# Interface edits in an antibody Fv against Prp

The target is the ribosomal processing cysteine protease Prp from Bacillota.

Target sequence: MIDITVMDGDKGYKSLKCAGHADYDEYGKDVVCSAVSMLVINTVNGIEKLTDTVLKVTNSNSKDGMLEVVFPNETGKDATLLIDSMILGIKNVIKQYGDGFVSLKIV

Starting Fv, numbered sequentially along each chain: VH: EVQLVESGGVLVKPGGSLKLSCAASGFSFETHSMSWVRQTPEKRLEWVATIMHVGIITYYTDDVKGRFTVSRDNARNNLFLQMSHLRSEDTGIYYCSRSRTASYFRFWGRGTTLTVSS VL: DIQMTQSPTSLSVSVGETVTITCRISENVYNELAWYQQKEGKSPQLLVYAADELKDGVPSRFSGSGSGTQYSLKINSLQSEDFGNYYCQHYEDFPFTFGGGTKVEIK

Backbone model:
Amino acid sequence: MIDITVMDGDKGYKSLKCAGHADYDEYGKDVVCSAVSMLVINTVNGIEKLTDTVLKVTNSNSKDGMLEVVFPNETGKDATLLIDSMILGIKNVIKQYGDGFVSLKIV
Amino acid sequence: EVQLVESGGVLVKPGGSLKLSCAASGFSFETHSMSWVRQTPEKRLEWVATIMHVGIITYYTDDVKGRFTVSRDNARNNLFLQMSHLRSEDTGIYYCSRSRTASYFRFWGRGTTLTVSS
Amino acid sequence: DIQMTQSPTSLSVSVGETVTITCRISENVYNELAWYQQKEGKSPQLLVYAADELKDGVPSRFSGSGSGTQYSLKINSLQSEDFGNYYCQHYEDFPFTFGGGTKVEIK
Repeated sequence: MIDITVMDGDKGYKSLKCAGHADYDEYGKDVVCSAVSMLVINTVNGIEKLTDTVLKVTNSNSKDGMLEVVFPNETGKDATLLIDSMILGIKNVIKQYGDGFVSLKIV
Repeated sequence: EVQLVESGGVLVKPGGSLKLSCAASGFSFETHSMSWVRQTPEKRLEWVATIMHVGIITYYTDDVKGRFTVSRDNARNNLFLQMSHLRSEDTGIYYCSRSRTASYFRFWGRGTTLTVSS
Repeated sequence: DIQMTQSPTSLSVSVGETVTITCRISENVYNELAWYQQKEGKSPQLLVYAADELKDGVPSRFSGSGSGTQYSLKINSLQSEDFGNYYCQHYEDFPFTFGGGTKVEIK
């Protein structure tokens, strides 16, 4: 189960946390993990390289499937759009592979 | 403190036009999606329209497509709903609300009342 | 459109009683479900989002639960200020829809 949590704020998003592994069968788990990992990593890299939003990686452990990123000043307009695009993609993965593999919560 | 103040609701005859406004303060307006929700005289709640923070992407409930246009002025923190070809079933209290991509409505304005009647 | 069936339509209860309001939904909304309270003459107010997350400042006697196509709002030891109308709302995708409402009134 991959659990994705996005924390919303008054100015923009405050943080993004991705934790766990997909429990798809052996042949399928790489597809779900790859799809989710690409969406999350591309979004974090895009925010860092293409926007003026400050981010800090507060936890990163590929063995435990853990990534935690905070936005101390919250996301600006462009970074907010990138996170919105990531959320759209994650919702599509959940619809395609079922909600038993990936969960998304926006708090 | 987040504040949302709707205005412009009046009595209008069927077929008429009207523009509602919502003044927003206390948050970064330009990074939030904004929505209109109406409450009918029967107390039912109906989502009407959402405009994304970039101001190009809009969504409408089917009943209002082609008749209502949602817009925003990020420089003045204003949300608008331009309504035309009004019908009696458009009668209600219109609220504006702040949202993000997830459109649960955390903050609601006080509402402005539109009555469409002969 | 996603159909939202809220029950009961009304409740007549005394202060101190426990109430449960149910929202049945025509499709899985993946816990993207909110509950609102509306007191007479006031705007709706958010109580619960993400099915079970309590909005800050909402009393702990309120709780949300459920998954898939069925969700519930529970009010433990109802207080005099809790009388009013309650609505569920899904936000899984456009168009968003609300339940028909539940009136909670003094016995």

All structures and binding effects described here are predicted by computation, and none has been measured.

## Light CDR1, its adjoining framework and heavy CDR1

Candidate 1 carries light Y30F and leaves predicted affinity about the same, so the starting design remains the template for further edits. Phenylalanine rests against target Ile94, Lys95 and Asp99 as tyrosine does, suggesting that the hydroxyl adds little.

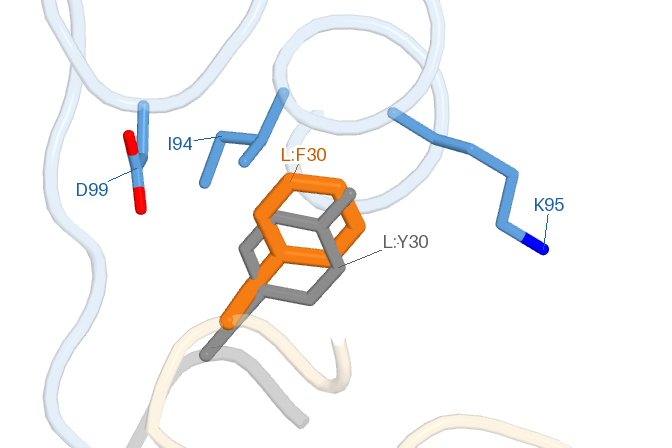
Light Y30F, with the old side chain in gray, the new one in orange and target Ile94, Lys95 and Asp99 in blue. In every panel, a dashed line is a polar contact in that particular model; the description keeps to bonds found in a majority of the models.

Candidate 2 combines heavy F27G, heavy S28N and light Y49T, and is less likely to bind, by the model. In the template, heavy Phe27 grazes target Asp10, heavy Ser28 meets target Lys11, and light Tyr49 covers target Val107. The new residues cannot be placed reliably, so contacts cannot explain the decline. The edits are dropped.

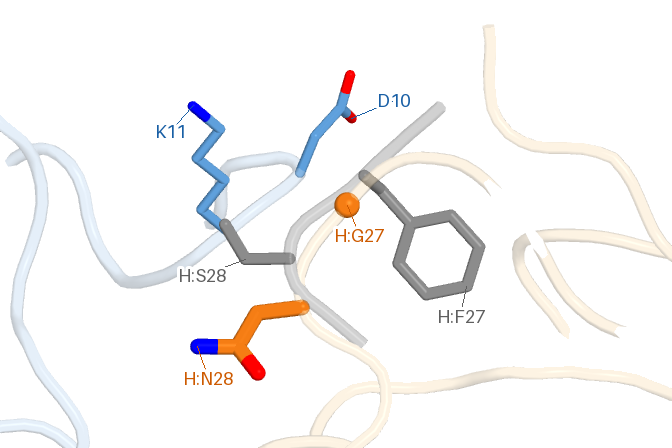
Heavy F27G and S28N beside target Asp10 and Lys11.

## The heavy-chain loops and their light-chain partners

With heavy T101V, candidate 3 is expected to enhance affinity greatly and becomes the template. In CDR3, threonine hydrogen-bonds to target Tyr13 and touches target Asp84. Valine gives up the bond, keeps the Asp84 contact and reaches target Leu88, so a nonpolar group probably suits this helix surface better. Elsewhere, heavy Val54 gains contact with target Lys77 and Leu81, the light Glu92 backbone bonds to target Lys91, and light Asp93 loses its salt bridge to target Lys95.

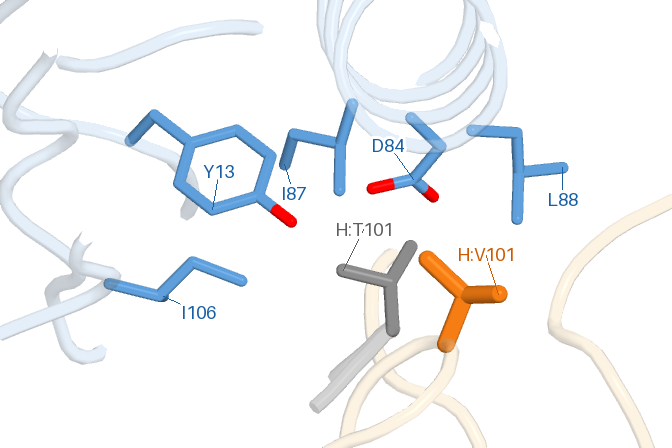
Heavy T101V among target Tyr13, Asp84, Ile87, Leu88 and Ile106.

Heavy S28T, in candidate 4, makes no clear difference to predicted affinity and is not kept. Both residues lie against target Lys11 and form a backbone-to-backbone hydrogen bond with target Asp10, to which an extra methyl group has little to add.

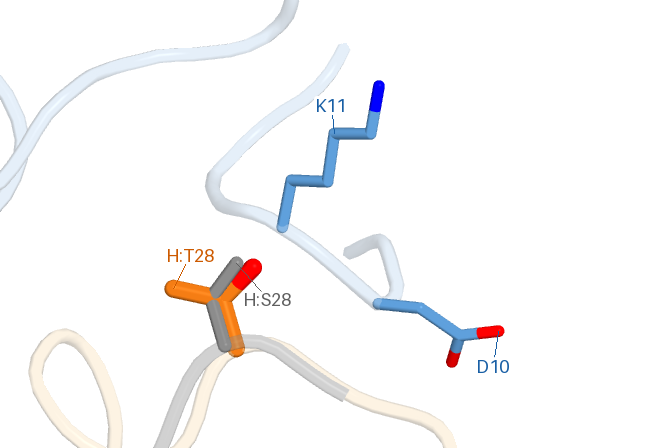
Heavy S28T next to target Asp10 and Lys11.

Candidate 5 brings heavy V54R, light A50V and light Y91F, and the modelled interface deteriorates. Arginine in heavy CDR2 only skims target Lys77 and Leu81, where valine sits snugly, and its charge may be unwelcome beside the lysine. Light residue 50 still meets target Lys105, and light residue 91 still grazes target Lys91. The arginine is a plausible cause but is not tested alone, and the template stands.

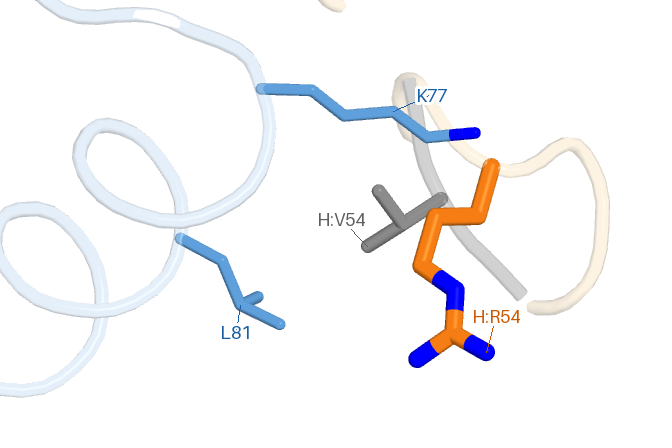
Heavy V54R near target Lys77 and Leu81.

Candidate 6, with heavy R100S and light D93Y, is predicted to destabilize the complex and is set aside. Heavy Arg100 forms a salt bridge with target Asp8 and lies against target Tyr13, whereas the short, neutral serine hardly reaches either. The new light CDR3 tyrosine only brushes target Lys95, apparently offering little in return.

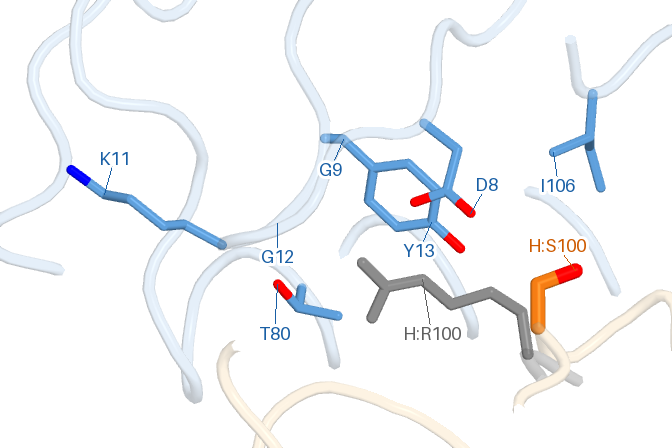
Heavy R100S with target Asp8, Tyr13 and Ile106.

Heavy R98D and light N28L together, in candidate 7, are expected to reduce affinity sharply, and neither is retained. Heavy Arg98 loses its salt bridge to target Asp10, and light Asn28 its hydrogen bond to target Asp99. Neither replacement finds a steady partner, and new polar contacts elsewhere do not compensate. An aspartate facing an acidic loop probably adds repulsion.

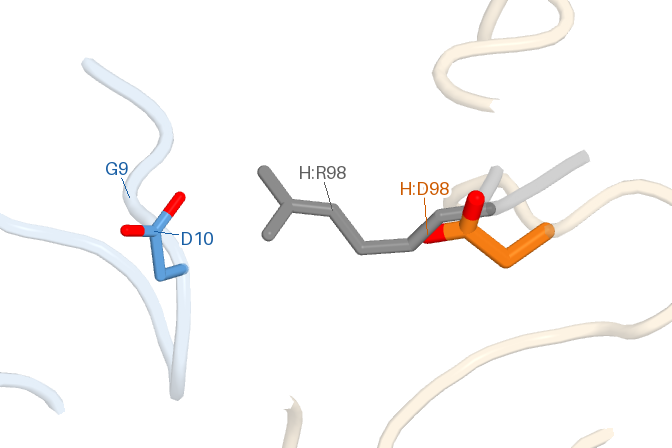
Heavy R98D near target Gly9 and Asp10.

## The target helix around Lys91

Candidate 8 introduces heavy S33A, light E32D and light E92V. The modelled interface improves, and all three enter the template. The shorter light Asp32 preserves the salt bridge to target Lys91. Light Val92 keeps a backbone hydrogen bond to that lysine but gives up the bridge to target Lys95, which light Asp93 takes over. The light Tyr91 backbone also bonds to target Lys91.

Heavy residue 33 has no steady target contact before or after, while heavy His53 gains contact with target Lys77 and heavy Val54 loses its contacts. The gain may reflect a better arrangement around the lysines, but no single edit can be credited.

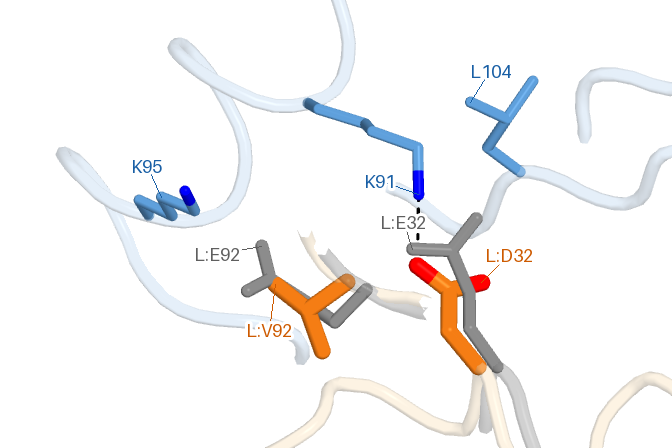
Light E32D and E92V with target Lys91, Lys95 and Leu104.

With heavy A102L, candidate 9 is about as likely to bind as the template, by the model, and is not adopted. Alanine scarcely reaches target Lys91, whereas leucine contacts target Leu88 and Lys91 and bonds to the latter through its backbone. The loss of hydrogen bonds from light Asn28 and Val92 may offset these gains.

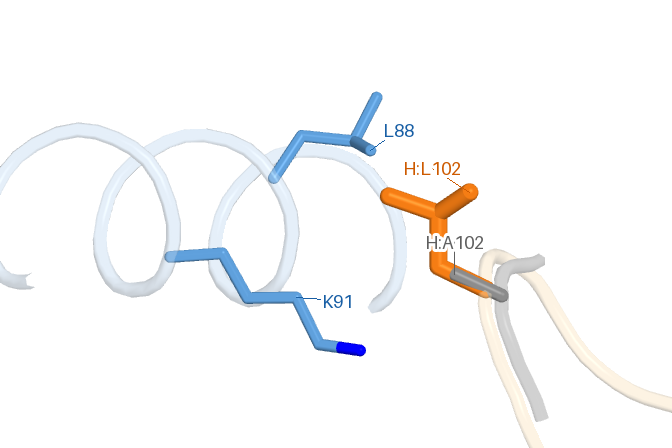
Heavy A102L beside target Leu88 and Lys91.

## The target strands at Asp8 and Lys105

Candidate 10 pairs heavy R100K with light Y30L and is predicted to destabilize the complex severely, so the template holds. Lysine keeps the salt bridge to target Asp8 but trades contact with target Tyr13 for Ile106. Light Leu30 touches the same residues as tyrosine. The flat shapes of the guanidinium group and the aromatic ring may matter, although the contacts do not fully explain so large a decline.

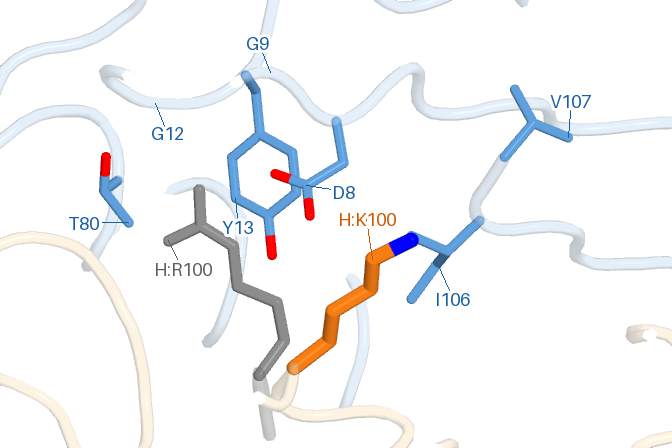
Heavy R100K with target Asp8, Tyr13 and Ile106.

Heavy Y104L, light N28Y and light Y49D make candidate 11 far less likely to bind, by the model, and are discarded. Heavy Leu104 lacks the hydroxyl that bonds to the backbone of target Ile106, and light Asp49 no longer covers target Val107. Light Tyr28 still hydrogen-bonds to target Asp99, which points to the lost tyrosines along the strand as the likelier cause.

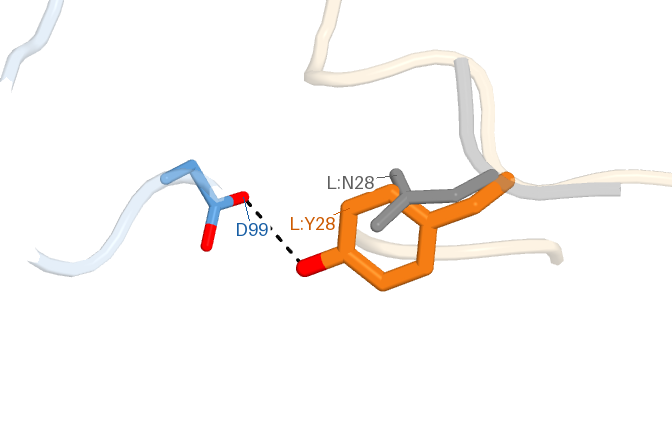
Light N28Y next to target Asp99.

Candidate 12 carries light D52E, with essentially no change in predicted stability, and the template keeps its aspartate. The longer glutamate in CDR2 loses the salt bridge to target Lys105. Light Glu53 also pairs with that lysine, which may soften the loss.

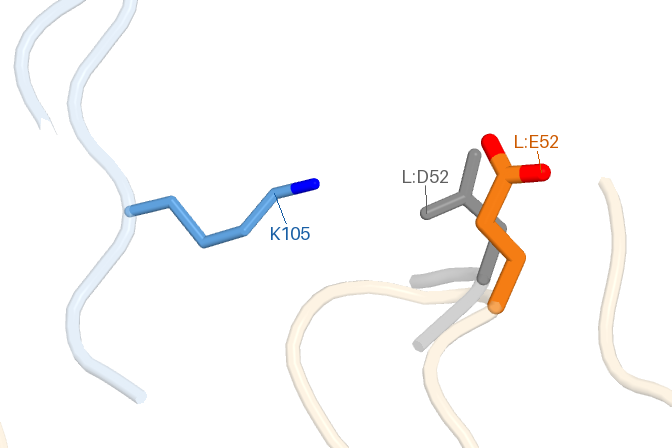
Light D52E near target Lys105.

## The heavy-chain loops between target Lys77 and Asp8

In candidate 13, heavy T31V and heavy I56S are expected to enhance affinity, and both join the template. Heavy Val31 gives up threonine's hydrogen bond to the backbone of target Lys11, stays against target Gly76 and adds contact with target Lys77. Heavy residue 56 has no steady target contact in either form. Nonpolar contact with the lysine may help, but the two edits are not separated.

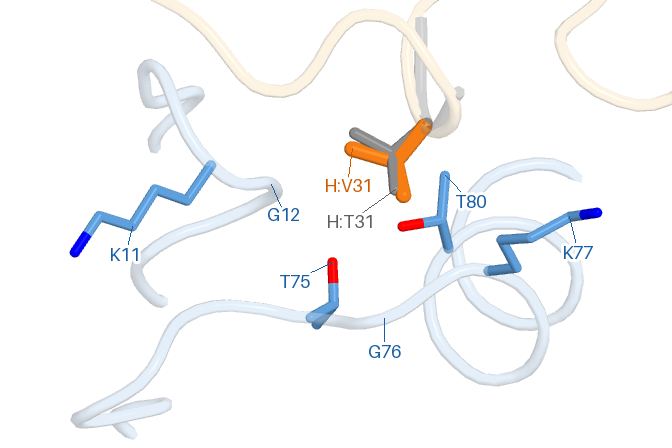
Heavy T31V with target Lys11, Gly76 and Lys77.

Candidate 14 combines heavy V31L, heavy R100Y and light Y30P. The modelled interface deteriorates markedly, and none is kept. Heavy Leu31 loses contact with target Gly76, heavy Tyr100 leaves target Asp8 and Tyr13 for Ile106, and light Pro30 exchanges target Lys95 for Asp99. Heavy His32 and His53 also lose hydrogen bonds to the target backbone, so several losses probably add up.

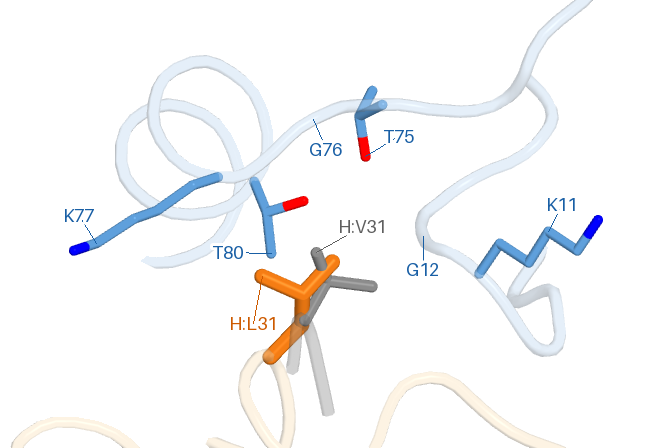
Heavy V31L beside target Gly76, Lys77 and Thr80.

Heavy R100G alone, in candidate 15, is expected to reduce affinity, and the template is unchanged. Glycine has no side chain to reach target Asp8 or Tyr13. Heavy Arg98 picks up a salt bridge to target Asp8 without making up the difference, suggesting that heavy Arg100 contributes shape as well as charge.

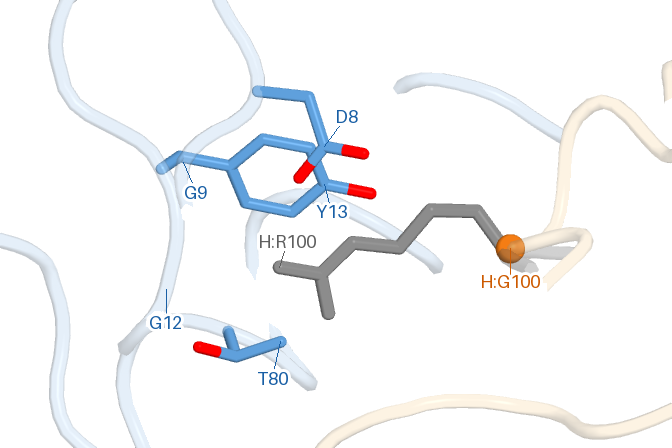
Heavy R100G near target Asp8, Gly12 and Tyr13.

## The whole interface

The best design is candidate 13, which carries heavy T31V, S33A, I56S and T101V with light E32D and E92V. By the model, it is far more likely to bind than the starting Fv, and its interface is predicted with confidence.

Final sequence: VH: EVQLVESGGVLVKPGGSLKLSCAASGFSFEVHAMSWVRQTPEKRLEWVATIMHVGSITYYTDDVKGRFTVSRDNARNNLFLQMSHLRSEDTGIYYCSRSRVASYFRFWGRGTTLTVSS VL: DIQMTQSPTSLSVSVGETVTITCRISENVYNDLAWYQQKEGKSPQLLVYAADELKDGVPSRFSGSGSGTQYSLKINSLQSEDFGNYYCQHYVDFPFTFGGGTKVEIK

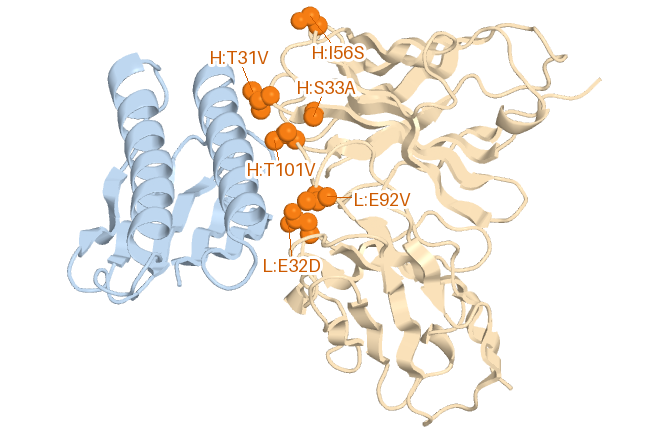
The final complex, with the target in pale blue, the binder in pale orange and side chains that differ from the start as orange spheres.

The predictions favor a binder that matches two oppositely charged regions. Heavy Arg98 and Arg100 pair with target Asp10 and Asp8, while light Asp32 and Asp93 pair with target Lys91 and Lys95, and light Asp52 and Glu53 share target Lys105. They also favor keeping heavy Tyr104 and light Tyr49 along target Ile106 and Val107, an aromatic ring at light 30, and a hydrogen-bond donor at light 28.

Valine at heavy 101, against target Leu88, gives the clearest predicted gain from one edit, and valine at heavy 31 is favored as part of a pair. The predictions argue against replacing heavy Arg100, since every candidate that does so fares worse. On the weaker evidence of combined edits, they also discourage an acid at heavy 98, arginine at heavy 54 and removal of the strand-facing tyrosines.